How do you cover a patch of exposed methionine and leucine without stranding the polar groups around it? That is the problem posed by this site on a bacterial HPr domain-containing protein, where greasy side chains sit beside arginine, histidine, serine and glutamine, all of which pay a price for leaving water.

The target sequence is: MKRELVISNKLGLHMRAASKLVQMASGLDPEISLYCNSQSADAKSLLDVLQLAATQGTAIVIEARGSDAEEEADALDQLCNLVNDKFGEGE

The starting design is a helical minibinder of 65 residues: MANMTREEKYELAKRDGEEARAQGKTLNDYLLFWVDEYVDRFELSEEEQRELLVVNIAIWAELAQ

Backbone model:
């Protein structure tokens, strides 16, 4: 299952935001991939996520591959909420 | 603690990396630990974070040999 969203926090997927995303993804059972500008990343790997260098305003796609659609949708809901909440950065 | 030099931060990262490897942790686990423990604690700038990321990767690669 895939969802498209836009990075909205001021600093983008910098070290701290990337760490929060990776920690959340690592606690989820599905395989999770991020796609940005023809690059892909394992959302459970900090180095992969950092190499995307996604900045504010960048469109990304999150893909979850799990046991069923409910598991995939739940994982995507949590990750999309984190991103849309600007990784808790307030800006 | 917040006044550590780059050399002191490097030696601390090396010690923590050696411990993490001895515990069987992965590079990913080590880097996540490092971010949680040190980025905010030392109030690192974005530039400092990138510099120390490179250092941490180099330390881990050295320890893997």
């Amino acid at each position: 299952m895939k969802r498209e969203l836009v990075i909205s926090n001021k600093l983008g997927l910098h070290m701290r935001a990337a760490s929060k995303l990776v920690q959340m993804a690592s606690g989820l059972d599905p395989e999770i991939s991020l796609y940005c500008n023809s690059q892909s990343a394992d959302a459970k790997s900090l180095l992969d996520v950092l190499q995307l260098a996604a900045t504010q305003g960048t469109a990304i796609v999150i893909e979850a591959r799990g046991s069923d659609a409910e598991e995939e949708a739940d994982a995507l809901d949590q990750l999309c909420n984190l991103v849309n909440d600007k990784f808790g950065e307030g800006e | 603690m917040a006044n550590m030099t780059r050399e002191e931060k490097y030696e601390l990262a090396k010690r923590d990396g050696e411990e993490a490897r001895a515990q069987g942790k992965t590079l990913n686990d080590y880097l996540l630990f490092w971010v949680d423990e040190y980025v905010d604690r030392f109030e690192l700038s974005e530039e400092e974070q990138r510099e120390l990321l490179v250092v941490n990767i180099a330390i881990w690669a050295e320890l893997a040999q």

All structures and outcomes here are computed, with effects judged from interface scores and never measured in an experiment. Target residues are always marked as such, and the rest belong to the binder. Each design is built on the current lead, initially the starting design, and compared with it.

What does L27W+W34L+D36S+D40Y do to helix 2? L27 and W34 graze target L47 and M15, respectively, while D36 hydrogen-bonds to target Q23 and D40 forms a salt bridge with target R16. The modelled interface deteriorates sharply, and no reliable binding arrangement emerges. Redistributing bulk while replacing both aspartates may spoil the fit, but no single substitution can be blamed.

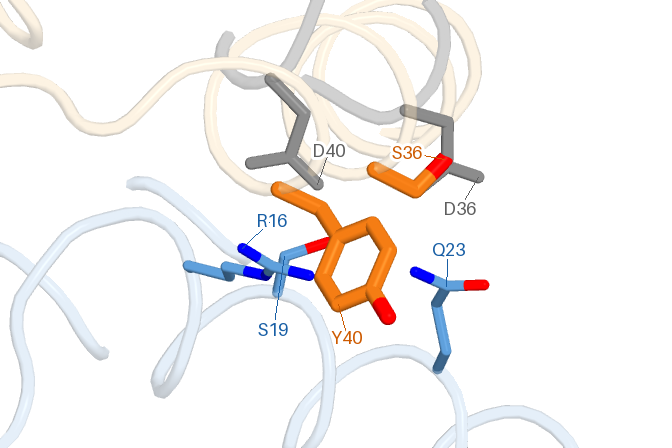
D40Y and D36S overlaid on the lead's pose near target R16, S19 and Q23, with old side chains gray, new ones orange and target residues blue. These views use one predicted model apiece and draw its polar contacts as dashes; a bond that most other predictions lack is treated as absent in the text.

How does N28H+L31S+D40W+E46N fare? N28 hydrogen-bonds to the backbone of target K44 and L46, L31 rests against target L47, D40 pairs with target R16, and E46 in helix 3 hydrogen-bonds to target H14. Predicted affinity is far lower. The binder's placement becomes uncertain, plausibly because polar and hydrophobic contacts are disturbed together.

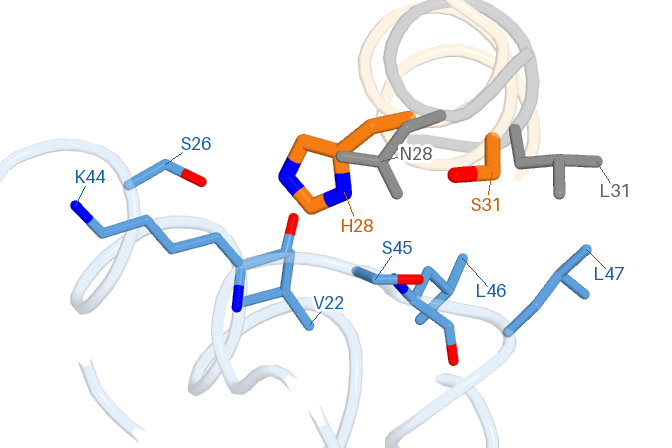
N28H and L31S overlaid on the lead's pose, beside target K44, L46 and L47.

What happens when L31E+L53R turns leucines into charges? Both touch target L47, and L53, in helix 3, also meets target M15. The pair is predicted to be severely damaging. There is no dependable pose to inspect, but the cost of burying charges against hydrophobic side chains is a likely cause.

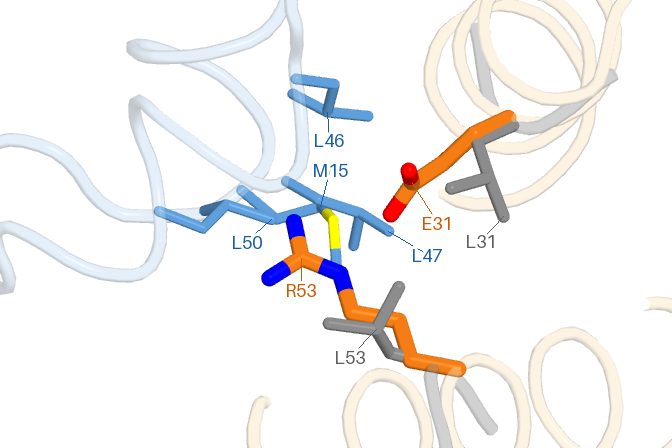
L53R and L31E overlaid on the lead's pose, with target M15, L46, L47 and L50.

And N28W+L32Y+V39M+E46H? N28 holds the target backbone, L32 nestles among target S19, V22 and L46, V39 brushes target M15, and E46 bonds to target H14. This design is far inferior by the score and has no convincing docked position. The rings at 28 and 32 may be too large, though the other substitutions could contribute.

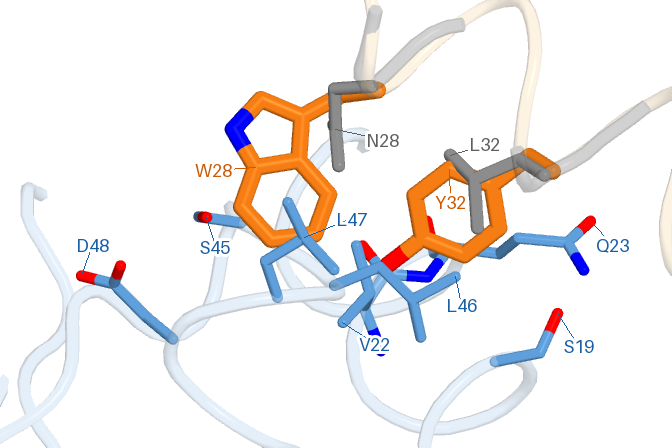
L32Y and N28W overlaid on the lead's pose, near target S19, V22, L46 and L47.

What does D40V do alone? The aspartate lies against target R16 and pairs with its charge. The substitution is predicted to be tolerated, with no clear gain, so the lead stays. V40 loses the salt bridge but still touches the arginine, suggesting that nonpolar contact serves about as well here.

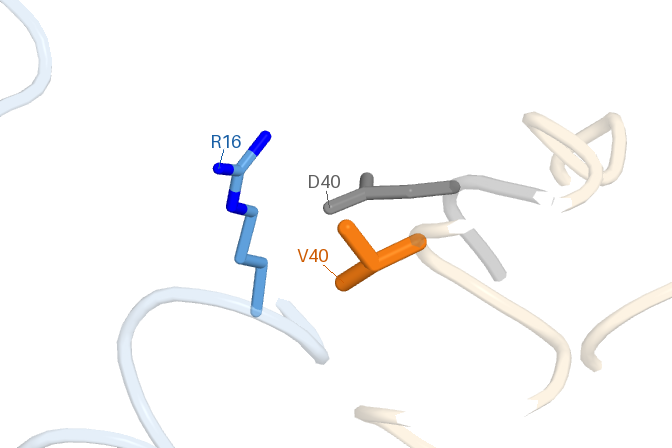
D40V beside target R16.

Does V55Y matter, at a helix 3 position with no steady target contact? Predicted affinity is about the same, and the substitution is not kept. Y55 also stays clear of the target, probably explaining the indifference, although V39 now leans on target R16.

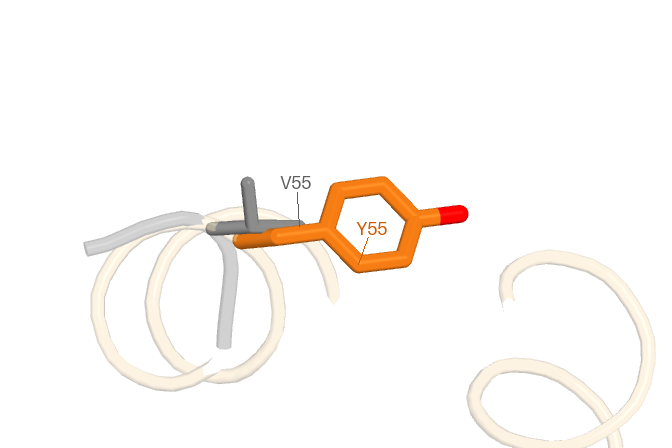
V55Y, with no target residue close enough to draw.

What comes of L31E+L32F+D36N+E46K? The leucines cover target L47 and the surface around target V22, while D36 and E46 hydrogen-bond to target Q23 and H14. The modelled interface deteriorates greatly, leaving no trustworthy pose. Glutamate at 31 is again a suspect, but so are the larger ring at 32 and the charge reversal at 46.

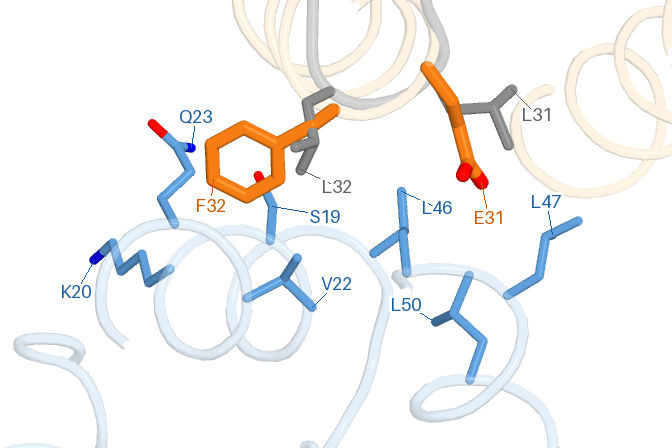
L32F and L31E overlaid on the lead's pose, with target S19, V22, L46 and L47.

How about L31S+V39I? L31 sits against target L47, and V39 only skims target M15. Predicted affinity is lower, and the new contacts cannot be assigned reliably. A small, polar serine probably leaves the target leucine poorly covered, though the milder V39I cannot be cleared.

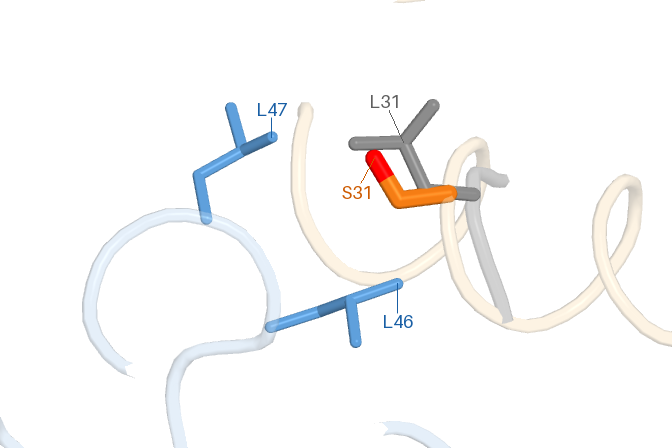
L31S near target L46 and L47.

Where does L27K+N28D+L32M+E46Q take the design? L27 grazes target L47, N28 bonds to the target backbone, L32 contacts target S19, V22 and L46, and E46 bonds to target H14. The result is inferior by the score, with its placement in doubt. One possible reason is that aspartate, though shaped like asparagine, lacks the amide that donates hydrogen bonds.

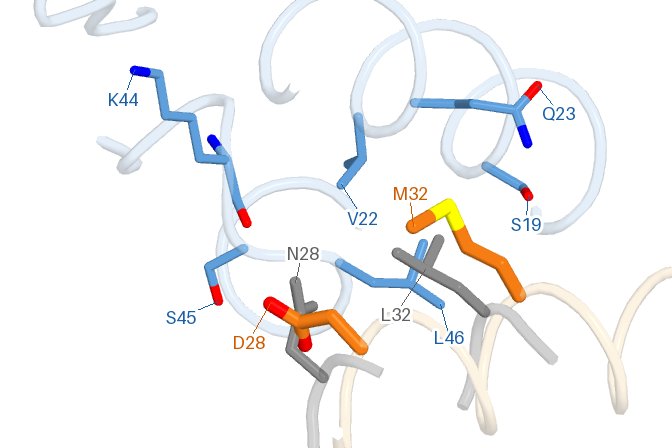
L32M and N28D near target S19, V22, K44 and L46.

What if L32Q is the only substitution, replacing the leucine that meets target S19, V22 and L46? It is predicted to be damaging, and the binder no longer settles into a credible pose. This time the effect belongs to position 32 alone. Glutamine is similar in size, so its polarity is the likely problem beside the target's valine and leucine.

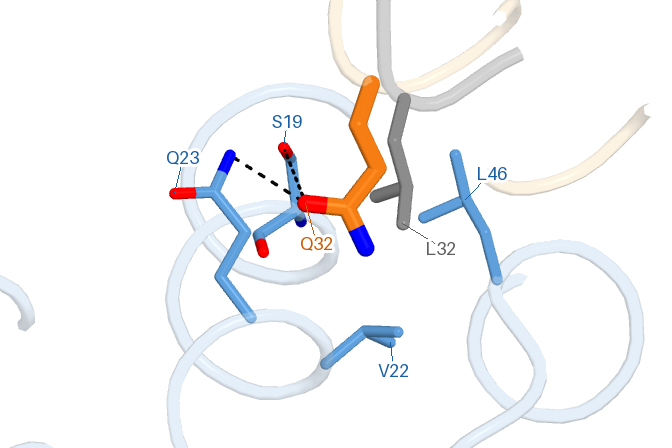
L32Q among target S19, V22, Q23 and L46.

What follows from M1S+E18K+D40V+V54P? Only D40 has a steady partner, target R16; M1 is at the chain's start, E18 in helix 1 and V54 in helix 3. The modelled interface improves, and this becomes the current lead. V40 still touches target R16, while the salt bridge and D36's hydrogen bond to target Q23 disappear. These contacts do not explain the gain. Since D40V alone was neutral, the other substitutions probably contribute, perhaps through the fold.

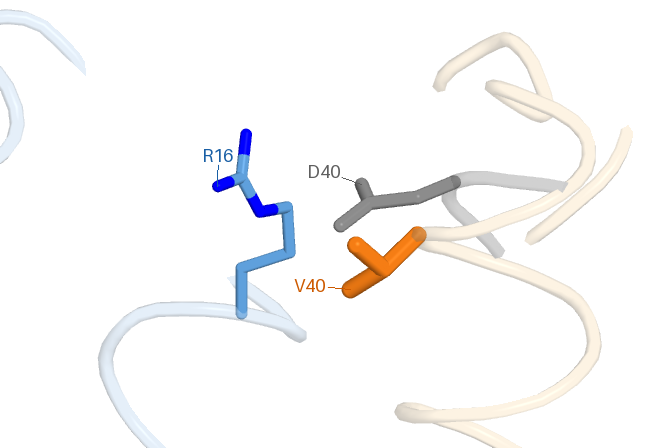
D40V next to target R16.

Does R6K, in helix 1 and without a regular target partner, make a difference? The design is level with the lead by the score and is not adopted. K6 makes no steady contact either and keeps the positive charge, so presumably little changes.

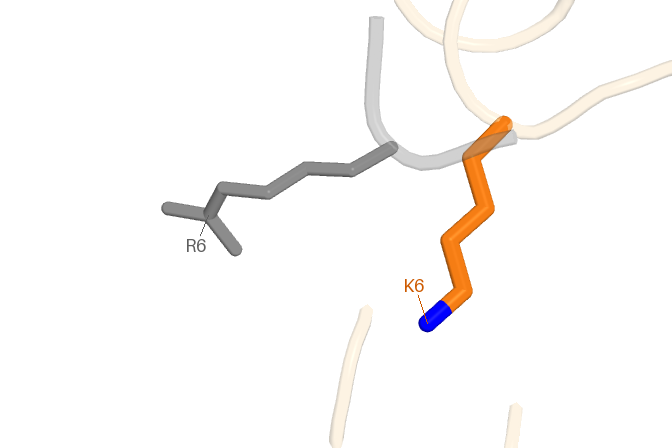
R6K, with no target residue near enough to show.

What does L27F do where the helix 2 leucine only brushes target L47? Predicted affinity is lower, so L27 stays. The phenylalanine makes the same glancing contact. Its bulk apparently buys no extra packing, but the contacts leave the loss unexplained.

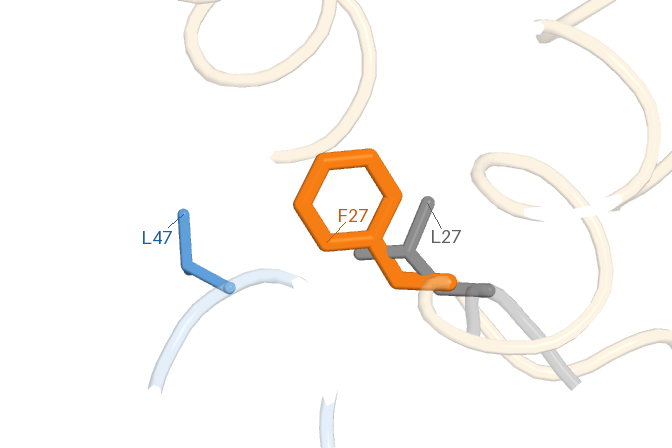
L27F beside target L47.

How does the lead respond to A13R+W34F? A13 in helix 1 has no lasting target contact, while W34 now rests on target M15. The pair is predicted to be strongly advantageous, and both substitutions enter the current lead. F34 keeps the methionine contact, and R13 gains no partner on the target. The smaller ring may fit better, or arginine may help the binder's helix or overall charge; the effects cannot be separated.

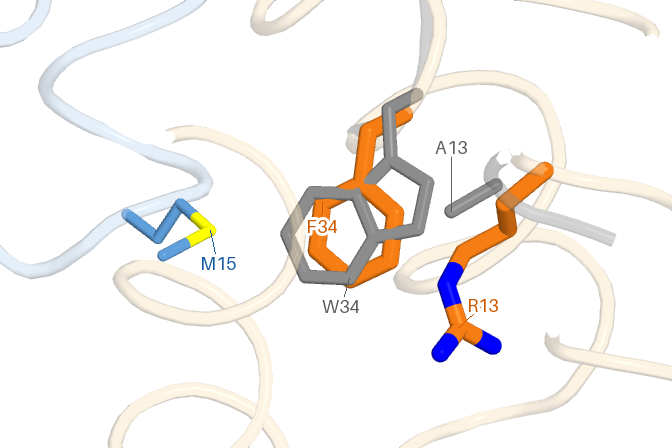
W34F and A13R, shown with target M15.

What about L31F+V39R? In the current lead, L31 lies against target L47 and V39 against target R16. The modelled interface deteriorates steeply, and no clear pose remains. Arginine may repel the target's arginine, and phenylalanine may crowd a space that suits leucine.

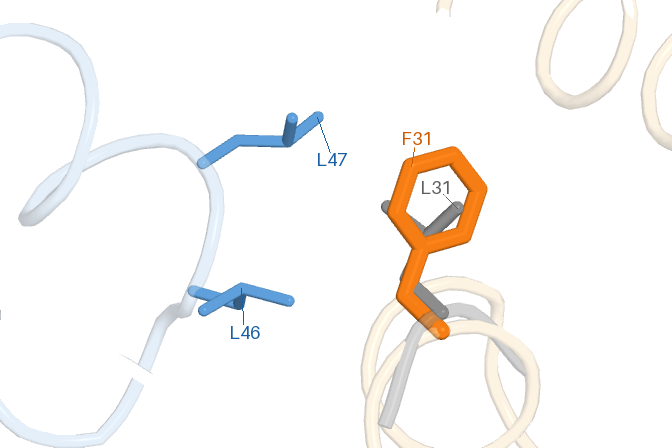
L31F overlaid on the lead's pose, near target L46 and L47.

What is the effect of F34V+V35M+D36E+Q49H? F34, V35 and helix 3's Q49 all touch target M15; V35 also reaches target R16 and S19, and D36 skims target S19 and Q23. Predicted affinity is much lower. V34 lets go of target M15, M35 and H49 keep it, and M35, V39 and V40 all lose target R16. E36 hydrogen-bonds to target Q23, and E46 gains packing and a backbone hydrogen bond at target M15, but these apparently cannot repay the lost contacts along helix 2.

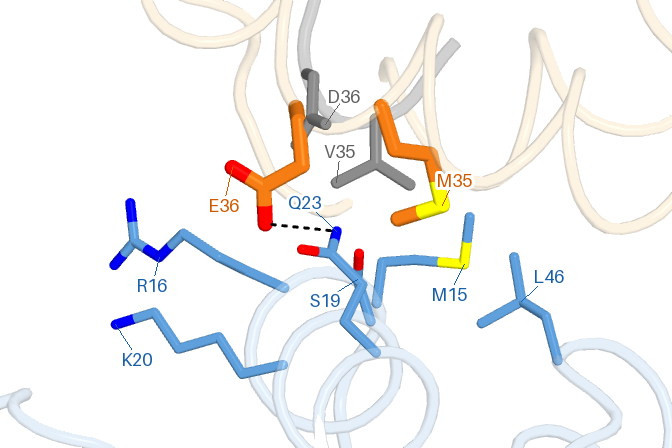
V35M and D36E near target M15, R16, S19 and Q23.

What does K9I bring to helix 1, where the lysine has no steady contact with the target? This design is superior by the score and becomes the current lead. I9 does not engage the target either, so the benefit is presumably indirect, perhaps from better packing within the binder.

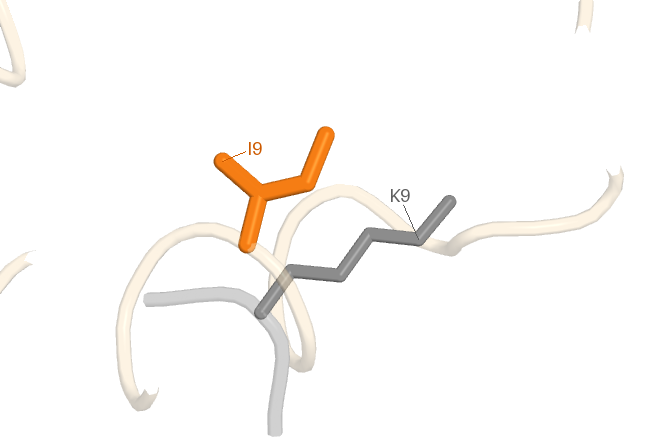
K9I, with no target residue within drawing range.

That design is the best overall. It carries M1S+K9I+A13R+E18K+W34F+D40V+V54P, has a confidently modelled interface, and is far superior to the start by the score.

Its sequence is: SANMTREEIYELRKRDGKEARAQGKTLNDYLLFFVDEYVVRFELSEEEQRELLPVNIAIWAELAQ

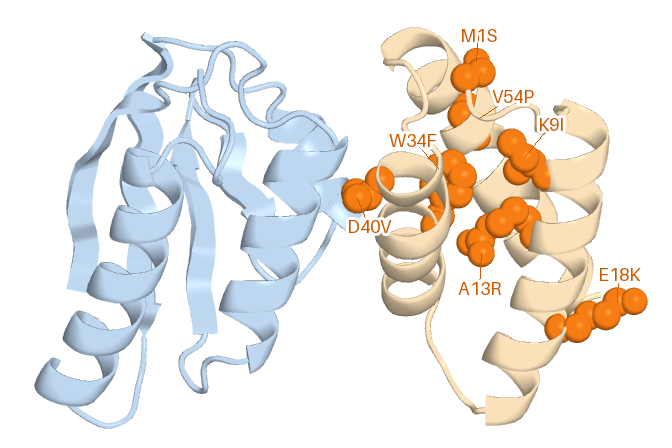
The whole final complex, with the target pale blue, the binder pale orange and side chains that differ from the start as orange spheres.

So what does this target want? The predictions favor a hydrophobic face built from helices 2 and 3. L31, L53 and I57 cover target L47, while L32 fits against target S19, V22, Q23 and L46 and has the most direct evidence for needing a nonpolar side chain. Target M15 is surrounded by aromatic F34, compact V35, Q49 and L53. Valines at 35, 39 and 40 meet target R16, with no apparent need for a salt bridge.

Around that face, the favored design keeps polar partners: N28 for the backbone of target K44 and L46, E46 for target H14, and D36, whose hydrogen bond to target Q23 is back in the final model. The predictions argue against polar or charged replacements for leucines 31, 32 and 53, and against aromatic rings at 27, 28, 31 and 32, although most of that evidence comes from combined substitutions. They also favor looking beyond the interface, since every improved design includes a substitution with no steady target contact.